Designing a minibinder against a cupin domain

This site poses a problem of mixed chemistry. Arginines and lysines lie beside aromatic and other nonpolar side chains, while histidines, a glutamate and a tyrosine form a polar cluster. A binder has to cover the greasy surfaces while finding partners for the polar groups it takes out of water.

The target is a cupin domain-containing protein from Holophagaceae, possibly a single domain of it: MTQVPQALARSTHFTAADFGALERWRAFEMDHPRRGRITGKTFLGQVLGLTGMEVSFGSMAPGETSPFCHSHKQNEELYVFLTGQGEMQVDGERLPLQAGTAVRIEPAGVRAWRATGTEPLTFLVIQAKAGSLEQATASDGVIAEQPLVW

The starting binder has 66 residues and three helices: GYTQEELEEAYENLKRMLKQMKENGIDEESIEQVENMVDDMEKAMEAEDYEELEDIVNELGLLIAN

Computed backbone of the complex, before any changes:
Amino acid sequence: MTQVPQALARSTHFTAADFGALERWRAFEMDHPRRGRITGKTFLGQVLGLTGMEVSFGSMAPGETSPFCHSHKQNEELYVFLTGQGEMQVDGERLPLQAGTAVRIEPAGVRAWRATGTEPLTFLVIQAKAGSLEQATASDGVIAEQPLVW
Amino acid sequence: GYTQEELEEAYENLKRMLKQMKENGIDEESIEQVENMVDDMEKAMEAEDYEELEDIVNELGLLIAN
């Protein structure tokens, strides 16, 4: 059973979709023209029309590993681990992963990670151009006069 | 489209991916699929098939993106 995003709403200023509960993320599939079916991963950007960052939802089966280390030219990444157990290496330095672990990696950081427990390692990855977060929350936020409608 | 420099960089990146997968002991099916991508890119480069080259580079990006 494939897990696919379900459209919830689309309007002038927002798009919403349901990507399913965490235990369903192993069932994500992406078709790759030359690699065939890739499981346990989906991107949010195309579904939601993201323009300021990309986000992926991921689930590694027990024992699954990155097939290689990699880095980026421009994008920093934030990894947020949600369930399961794993291990990450960054520039050869190893750290354990579990629910609540968050790892910020600069573009040049050479990273790979793996699932080490008996249940899937679930996580999300946010990527954005390093240095693009220029506005403080208080200076960017604007209080609206529209009343709450609940 | 991509520049010639970007195409050449993508080709080197794809070859490096394959080499690393082999050194890391990744399964034979996955290795064969990437070997086929390398072959396809080499043929497209020799044929100057820029449409196919763009497709392969975009597909490589999907494999590297998180």
């Amino acid at each position: 059973m494939t897990q696919v995003p379900q459209a919830l709403a689309r309007s002038t200023h927002f798009t919403a979709a349901d990507f399913g509960a965490l235990e369903r993320w192993r069932a994500f599939e992406m078709d790759h023209p030359r690699r065939g079916r890739i499981t346990g991963k989906t991107f949010l950007g195309q579904v939601l029309g993201l323009t300021g960052m990309e986000v992926s939802f991921g689930s590694m089966a027990p024992g699954e590993t990155s097939p290689f280390c990699h880095s980026h030219k421009q994008n920093e990444e934030l990894y947020v681990f949600l369930t399961g157990q794993g291990e990450m290496q960054v520039d050869g330095e190893r750290l354990p992963l579990q629910a609540g672990t968050a790892v910020r990696i600069e573009p040049a950081g050479v990273r790979a990670w793996r699932a080490t427990g008996t249940e899937p390692l679930t996580f999300l990855v946010i990527q954005a151009k390093a240095g693009s977060l220029e506005q403080a929350t208080a200076s960017d936020g604007v209080i609206a006069e529209q009343p709450l409608v609940w | 489209g991509y520049t010639q420099e970007e195409l050449e960089e993508a080709y080197e990146n794809l070859k490096r991916m394959l080499k690393q997968m082999k050194e890391n002991g990744i399964d034979e099916e996955s290795i064969e699929q990437v070997e086929n991508m390398v072959d396809d890119m080499e043929k497209a480069m020799e044929a100057e098939d820029y449409e196919e080259l763009e497709d392969i580079v975009n597909e490589l990006g999907l494999l590297i993106a998180n």

Every structure and every effect on binding described here is a computed estimate, not a measurement. Each variant is made from the running best, initially the starting binder, and its substitution is carried forward only if it improves the prediction.

Is p.Met17Lys bad news for binding?

Result: Yes, the prediction is very bad news. In helix 1, the binder's Met17 rests against the target's Phe68, and with lysine there the binder can no longer be placed reliably on the target. A charged side chain is probably a poor replacement for a nonpolar one beside this aromatic ring.

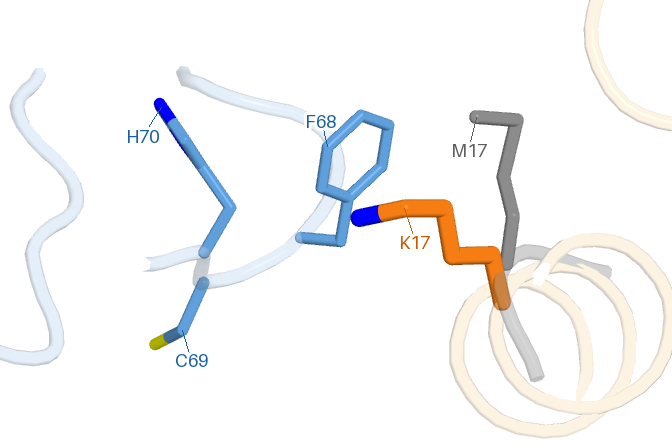
The p.Met17Lys variant laid onto the earlier pose, with the old side chain gray, the new one orange, and target Phe68, Cys69 and His70 blue. Dashes in these pictures mark polar contacts in a single prediction; the text goes by what most predictions agree on, which may be fewer bonds.

What does p.Glu52Trp do to binding?

Result: It weakens predicted binding. The binder's Glu52, in helix 3, forms a salt bridge with target Arg34, whereas tryptophan only lies against that arginine. Binder Met37 also loses contact with target His32 and Arg34, suggesting that the bulky ring unsettles the neighboring interface.

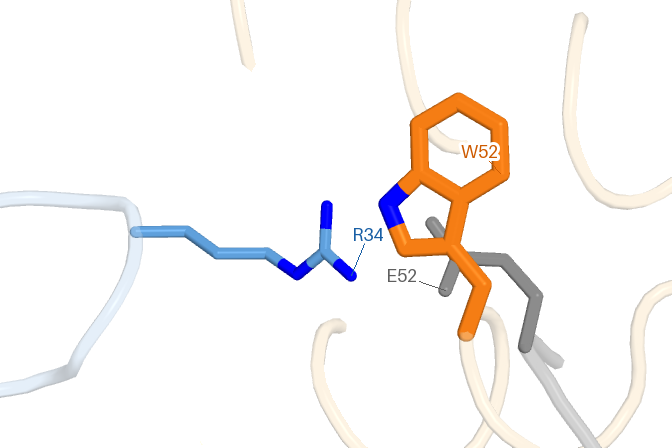
The p.Glu52Trp substitution beside target Arg34.

Does the p.Val34Ile variant show enhanced affinity over the running best?

Result: No, computed affinity is comparable. At this helix 2 position, valine and isoleucine both lean on target Arg35, and the extra carbon seems to add nothing useful.

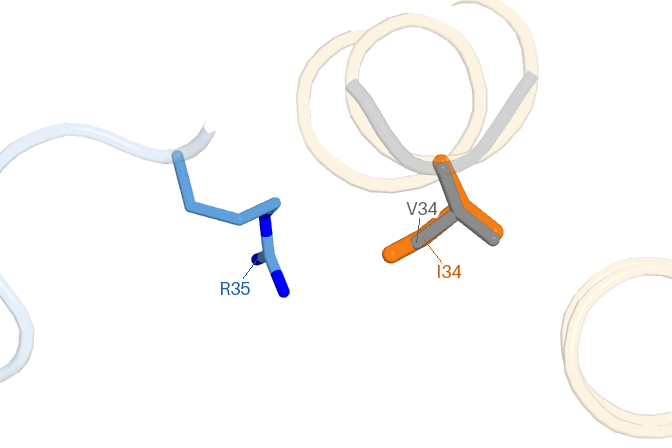
The p.Val34Ile substitution beside target Arg35.

May I ask whether p.Ala65Glu is bad news for binding?

Result: No, the prediction is neither good nor bad. In the binder's tail, glutamate keeps alanine's backbone hydrogen bond to target Lys41 and its contact with target Phe43. It adds a hydrogen bond to target Gln127 but brings negative charge near target Glu77, so gain and cost may cancel.

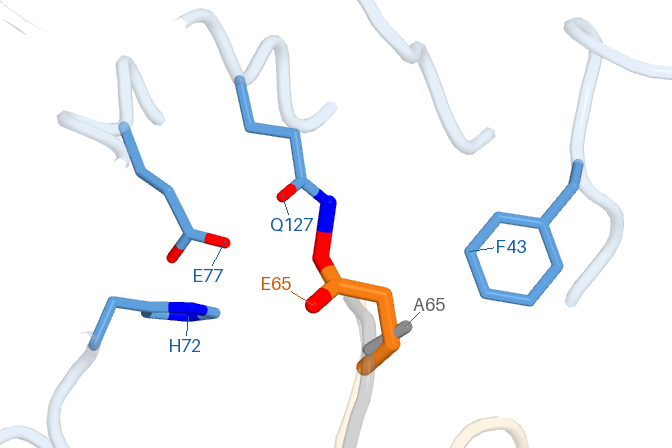
The p.Ala65Glu substitution with target Phe43, His72, Glu77 and Gln127.

What does p.Glu9Phe do to binding?

Result: Nothing notable; modelled binding holds steady. The binder's Glu9, in helix 1, pairs with the charge of target Lys73. Phenylalanine lies against that lysine instead, perhaps making up for the lost salt bridge.

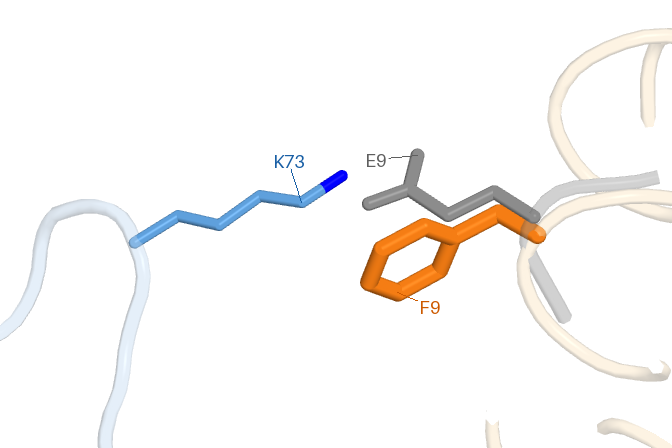
The p.Glu9Phe substitution beside target Lys73.

Does the p.Glu9Arg variant show enhanced affinity over the running best?

Result: No, predicted affinity is greatly diminished. The salt bridge to target Lys73 gives way to two neighboring positive charges, and the binder also loses contacts with target His32, Arg34 and Arg35. Since phenylalanine is tolerated here, repulsion is a likelier cause than the missing bridge.

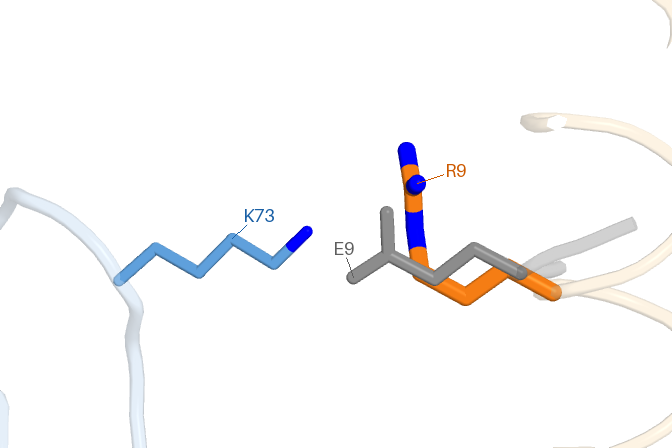
The p.Glu9Arg substitution beside target Lys73.

Would p.Leu63Met be bad news for binding?

Result: No, it is expected to be neither good nor bad. The binder's Leu63, in helix 3, touches target His32 and Arg35, while methionine keeps only the arginine contact. Gains elsewhere, including binder Leu62 meeting target Phe43, may offset the losses.

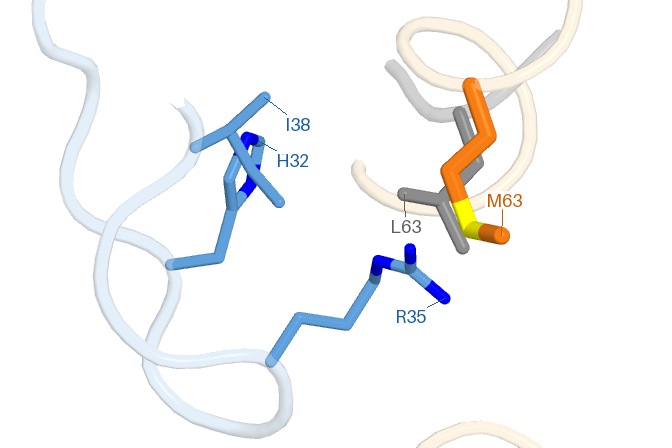
The p.Leu63Met substitution with target His32, Arg35 and Ile38.

How does p.Ala65Ser affect binding?

Result: Predicted binding holds steady. Serine preserves the tail's backbone hydrogen bond to target Lys41 and its contact with target Phe43. A bond made through the backbone may explain why this position accepts different side chains.

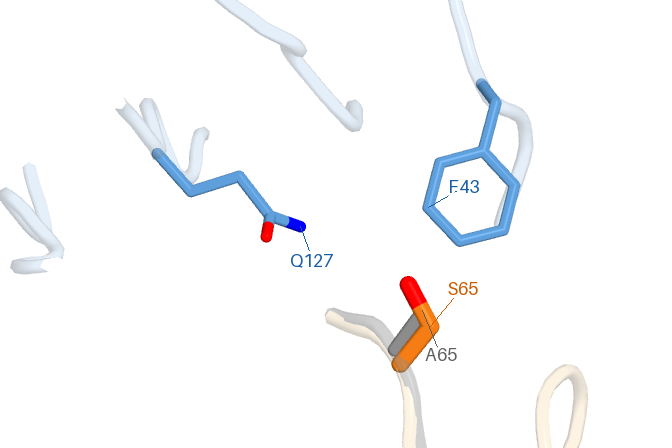
The p.Ala65Ser substitution with target Phe43 and Gln127.

Does p.Val57Ala enhance affinity over the running best?

Result: No, modelled affinity is comparable. Neither side chain at this helix 3 position makes lasting contact with the target, which probably explains why trimming it matters so little.

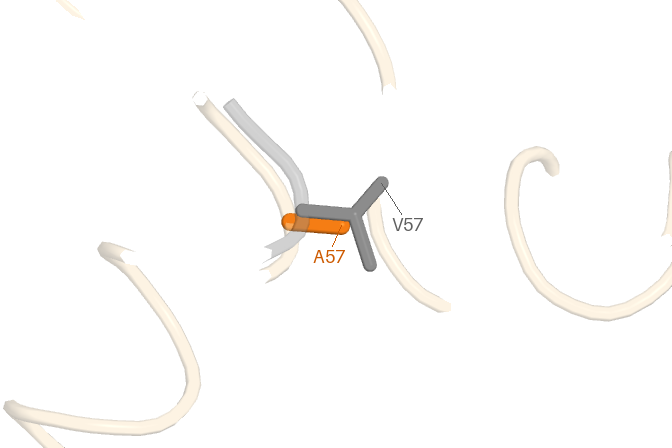
The p.Val57Ala substitution, with no target residue near enough to draw.

Is p.Leu63Ile bad news for binding?

Result: No, the computed effect is neutral. Isoleucine gives up leucine's contacts with target His32 and Arg35 and only grazes target Lys41. Together with the methionine variant, this suggests that the exact fit of binder position 63 is not critical in this design.

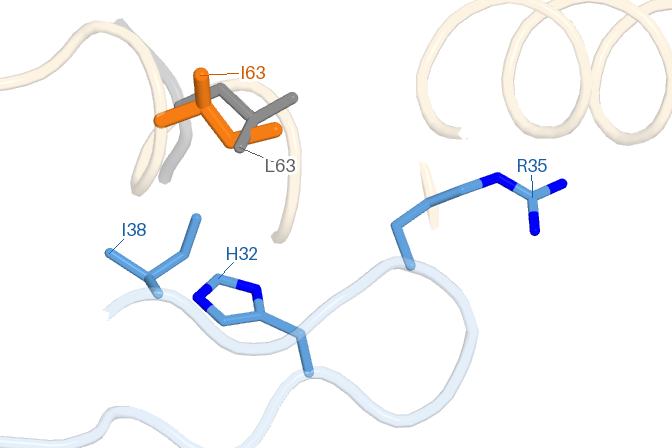
The p.Leu63Ile substitution with target His32, Arg35 and Ile38.

What does p.Leu62Trp do to binding?

Result: Nothing notable is predicted. Like leucine, tryptophan at this helix 3 position sits against target His32, and it adds a backbone hydrogen bond to target Lys41. However, binder Met37, Glu59 and Leu63 each lose an interaction with that histidine, so the larger ring appears merely to redistribute contacts.

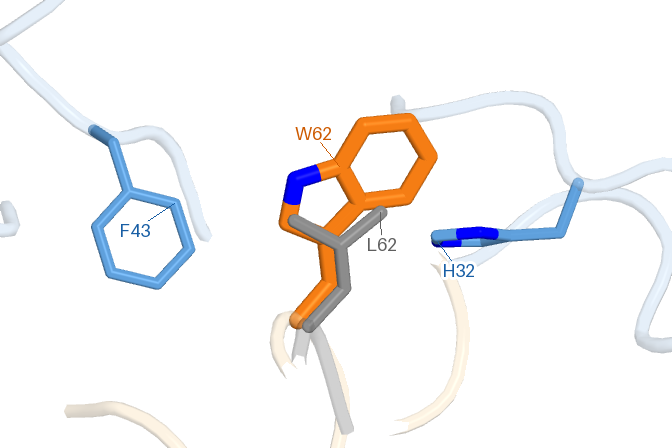
The p.Leu62Trp substitution with target His32 and Phe43.

Does the p.Asn66Asp variant show enhanced affinity over the running best?

Result: Yes, predicted affinity is enhanced, and this variant becomes the running best. The binder's last residue, Asn66, hydrogen bonds to target His70, Glu77 and Tyr79, and through its backbone to target Ser56. Aspartate keeps these bonds except the one to Glu77, and gains one to target His72. Its carboxylate may suit the two histidines well enough to outweigh the like charge of Glu77 and the lost contact with target Val125.

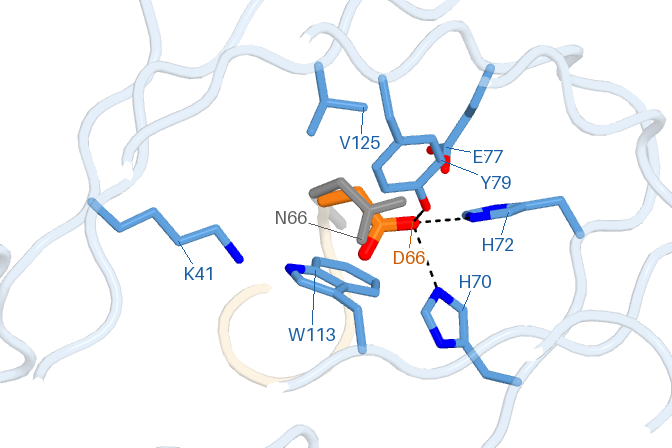
The p.Asn66Asp substitution among target residues including His70, His72, Glu77 and Tyr79.

Might p.Ile64Leu be bad news for binding?

Result: No, the prediction is neither better nor worse than for the new running best. At the end of helix 3, binder Ile64 only brushes target Phe68 and His70. Leucine settles against Phe68, but that contact brings no evident benefit.

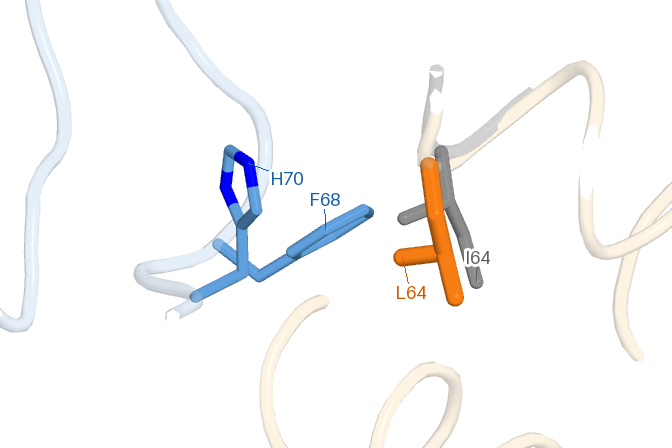
The p.Ile64Leu substitution with target Phe68 and His70.

What does p.Met21Ser do to binding?

Result: It weakens modelled binding. In the running best, Met21 reaches from helix 1 to target Pro67, while serine scarcely reaches that proline or the adjacent Phe68. The short, polar side chain probably leaves this nonpolar patch poorly covered.

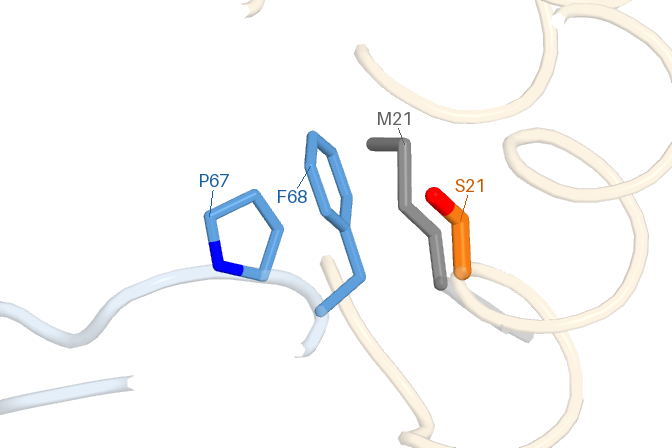
The p.Met21Ser substitution with target Pro67 and Phe68.

Does p.Glu52Gln enhance affinity over the running best?

Result: No, expected affinity is comparable. Glutamine loses the salt bridge from helix 3 to target Arg34 and makes only glancing contact with it. The charge therefore seems dispensable, which fits the idea that tryptophan's trouble here is its bulk.

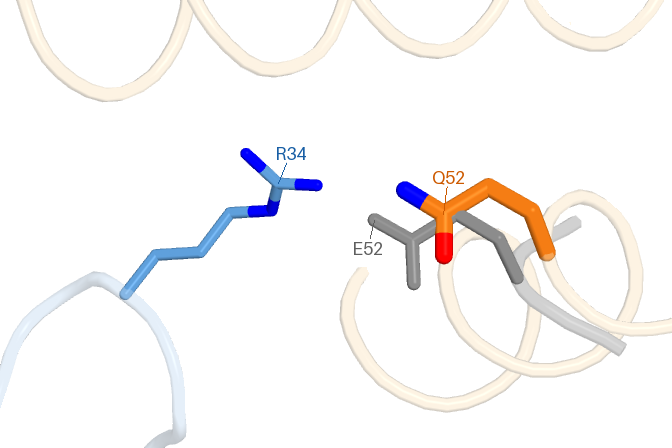
The p.Glu52Gln substitution beside target Arg34.

Is p.Glu9Trp bad news for binding?

Result: No, computed binding is about the same. Tryptophan trades the salt bridge from helix 1 for close contact with target Lys73, as phenylalanine does. An aromatic ring appears to be an adequate partner for this lysine.

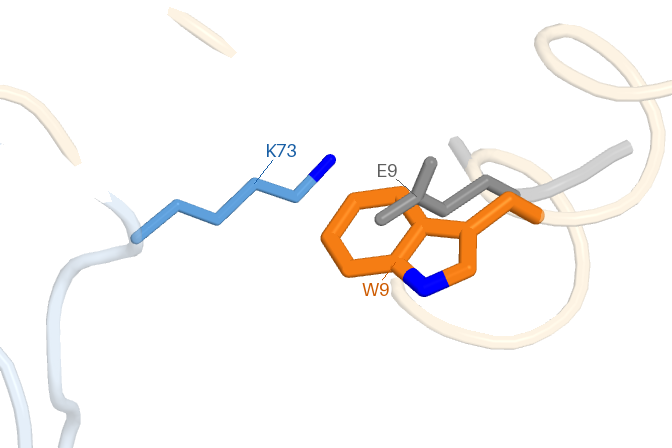
The p.Glu9Trp substitution beside target Lys73.

What does p.Glu59Phe do to binding?

Result: It strengthens predicted binding, and this variant becomes the running best. In helix 3, binder Glu59 lies along target His32, Pro33 and Arg34, with a backbone hydrogen bond to the histidine and a salt bridge to the arginine. Phenylalanine instead nestles against target His32, Arg35 and Ile38.

Nearby, binder Asp40 and Glu52 gain salt bridges to target Arg35, and binder Asp55 gains a hydrogen bond to target His32, although some packing elsewhere is lost. The ring plausibly supplies a better nonpolar fit while the surrounding acids satisfy the arginines.

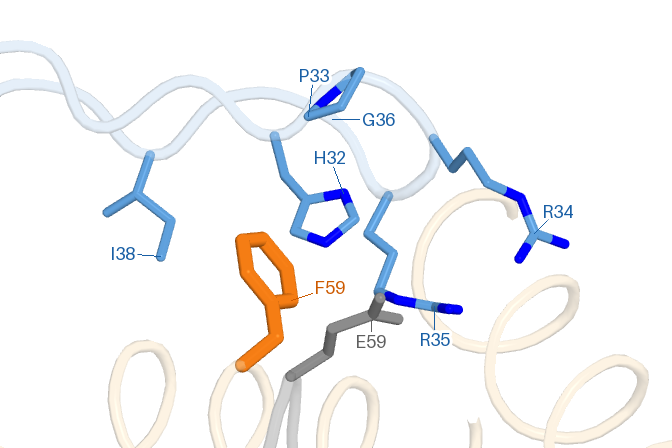
The p.Glu59Phe substitution with target residues including His32, Arg34, Arg35 and Ile38.

The best design overall carries p.Glu59Phe + p.Asn66Asp. It is predicted to bind far better than the starting binder, and its interface is modelled with confidence.

Final sequence: GYTQEELEEAYENLKRMLKQMKENGIDEESIEQVENMVDDMEKAMEAEDYEELEDIVNFLGLLIAD

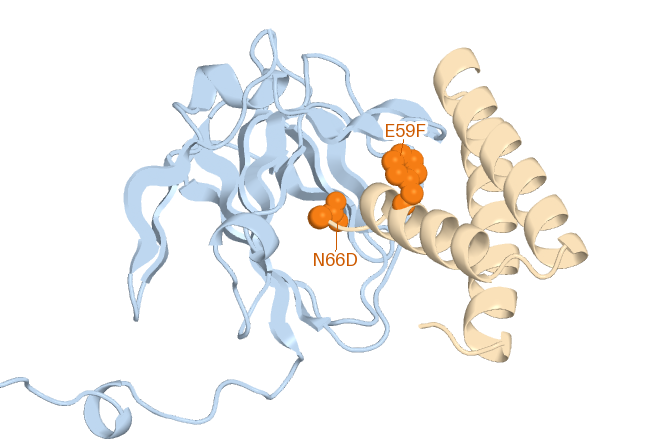
The final complex, with the target pale blue, the binder pale orange, and the side chains from p.Glu59Phe + p.Asn66Asp as orange spheres.

The predictions favor a binder that engages three areas of this target. The first is the Pro67 and Phe68 loop, covered by long nonpolar side chains at binder positions 17 and 21. The second is the stretch from His32 to Ile38, met by an aromatic ring at binder position 59, with acids at 40, 52 and 55 facing the target's arginines. The third is the polar cluster around His70 and Tyr79, where aspartate is preferred to asparagine at binder position 66, while the tail's backbone bonds to target Lys41 and Ser56.

Binder positions 34, 57 and 62 through 65 tolerate the substitutions tried, without a predicted gain. The predictions argue against positive charge at position 9 or 17, a short polar side chain at 21, and a bulky ring at 52.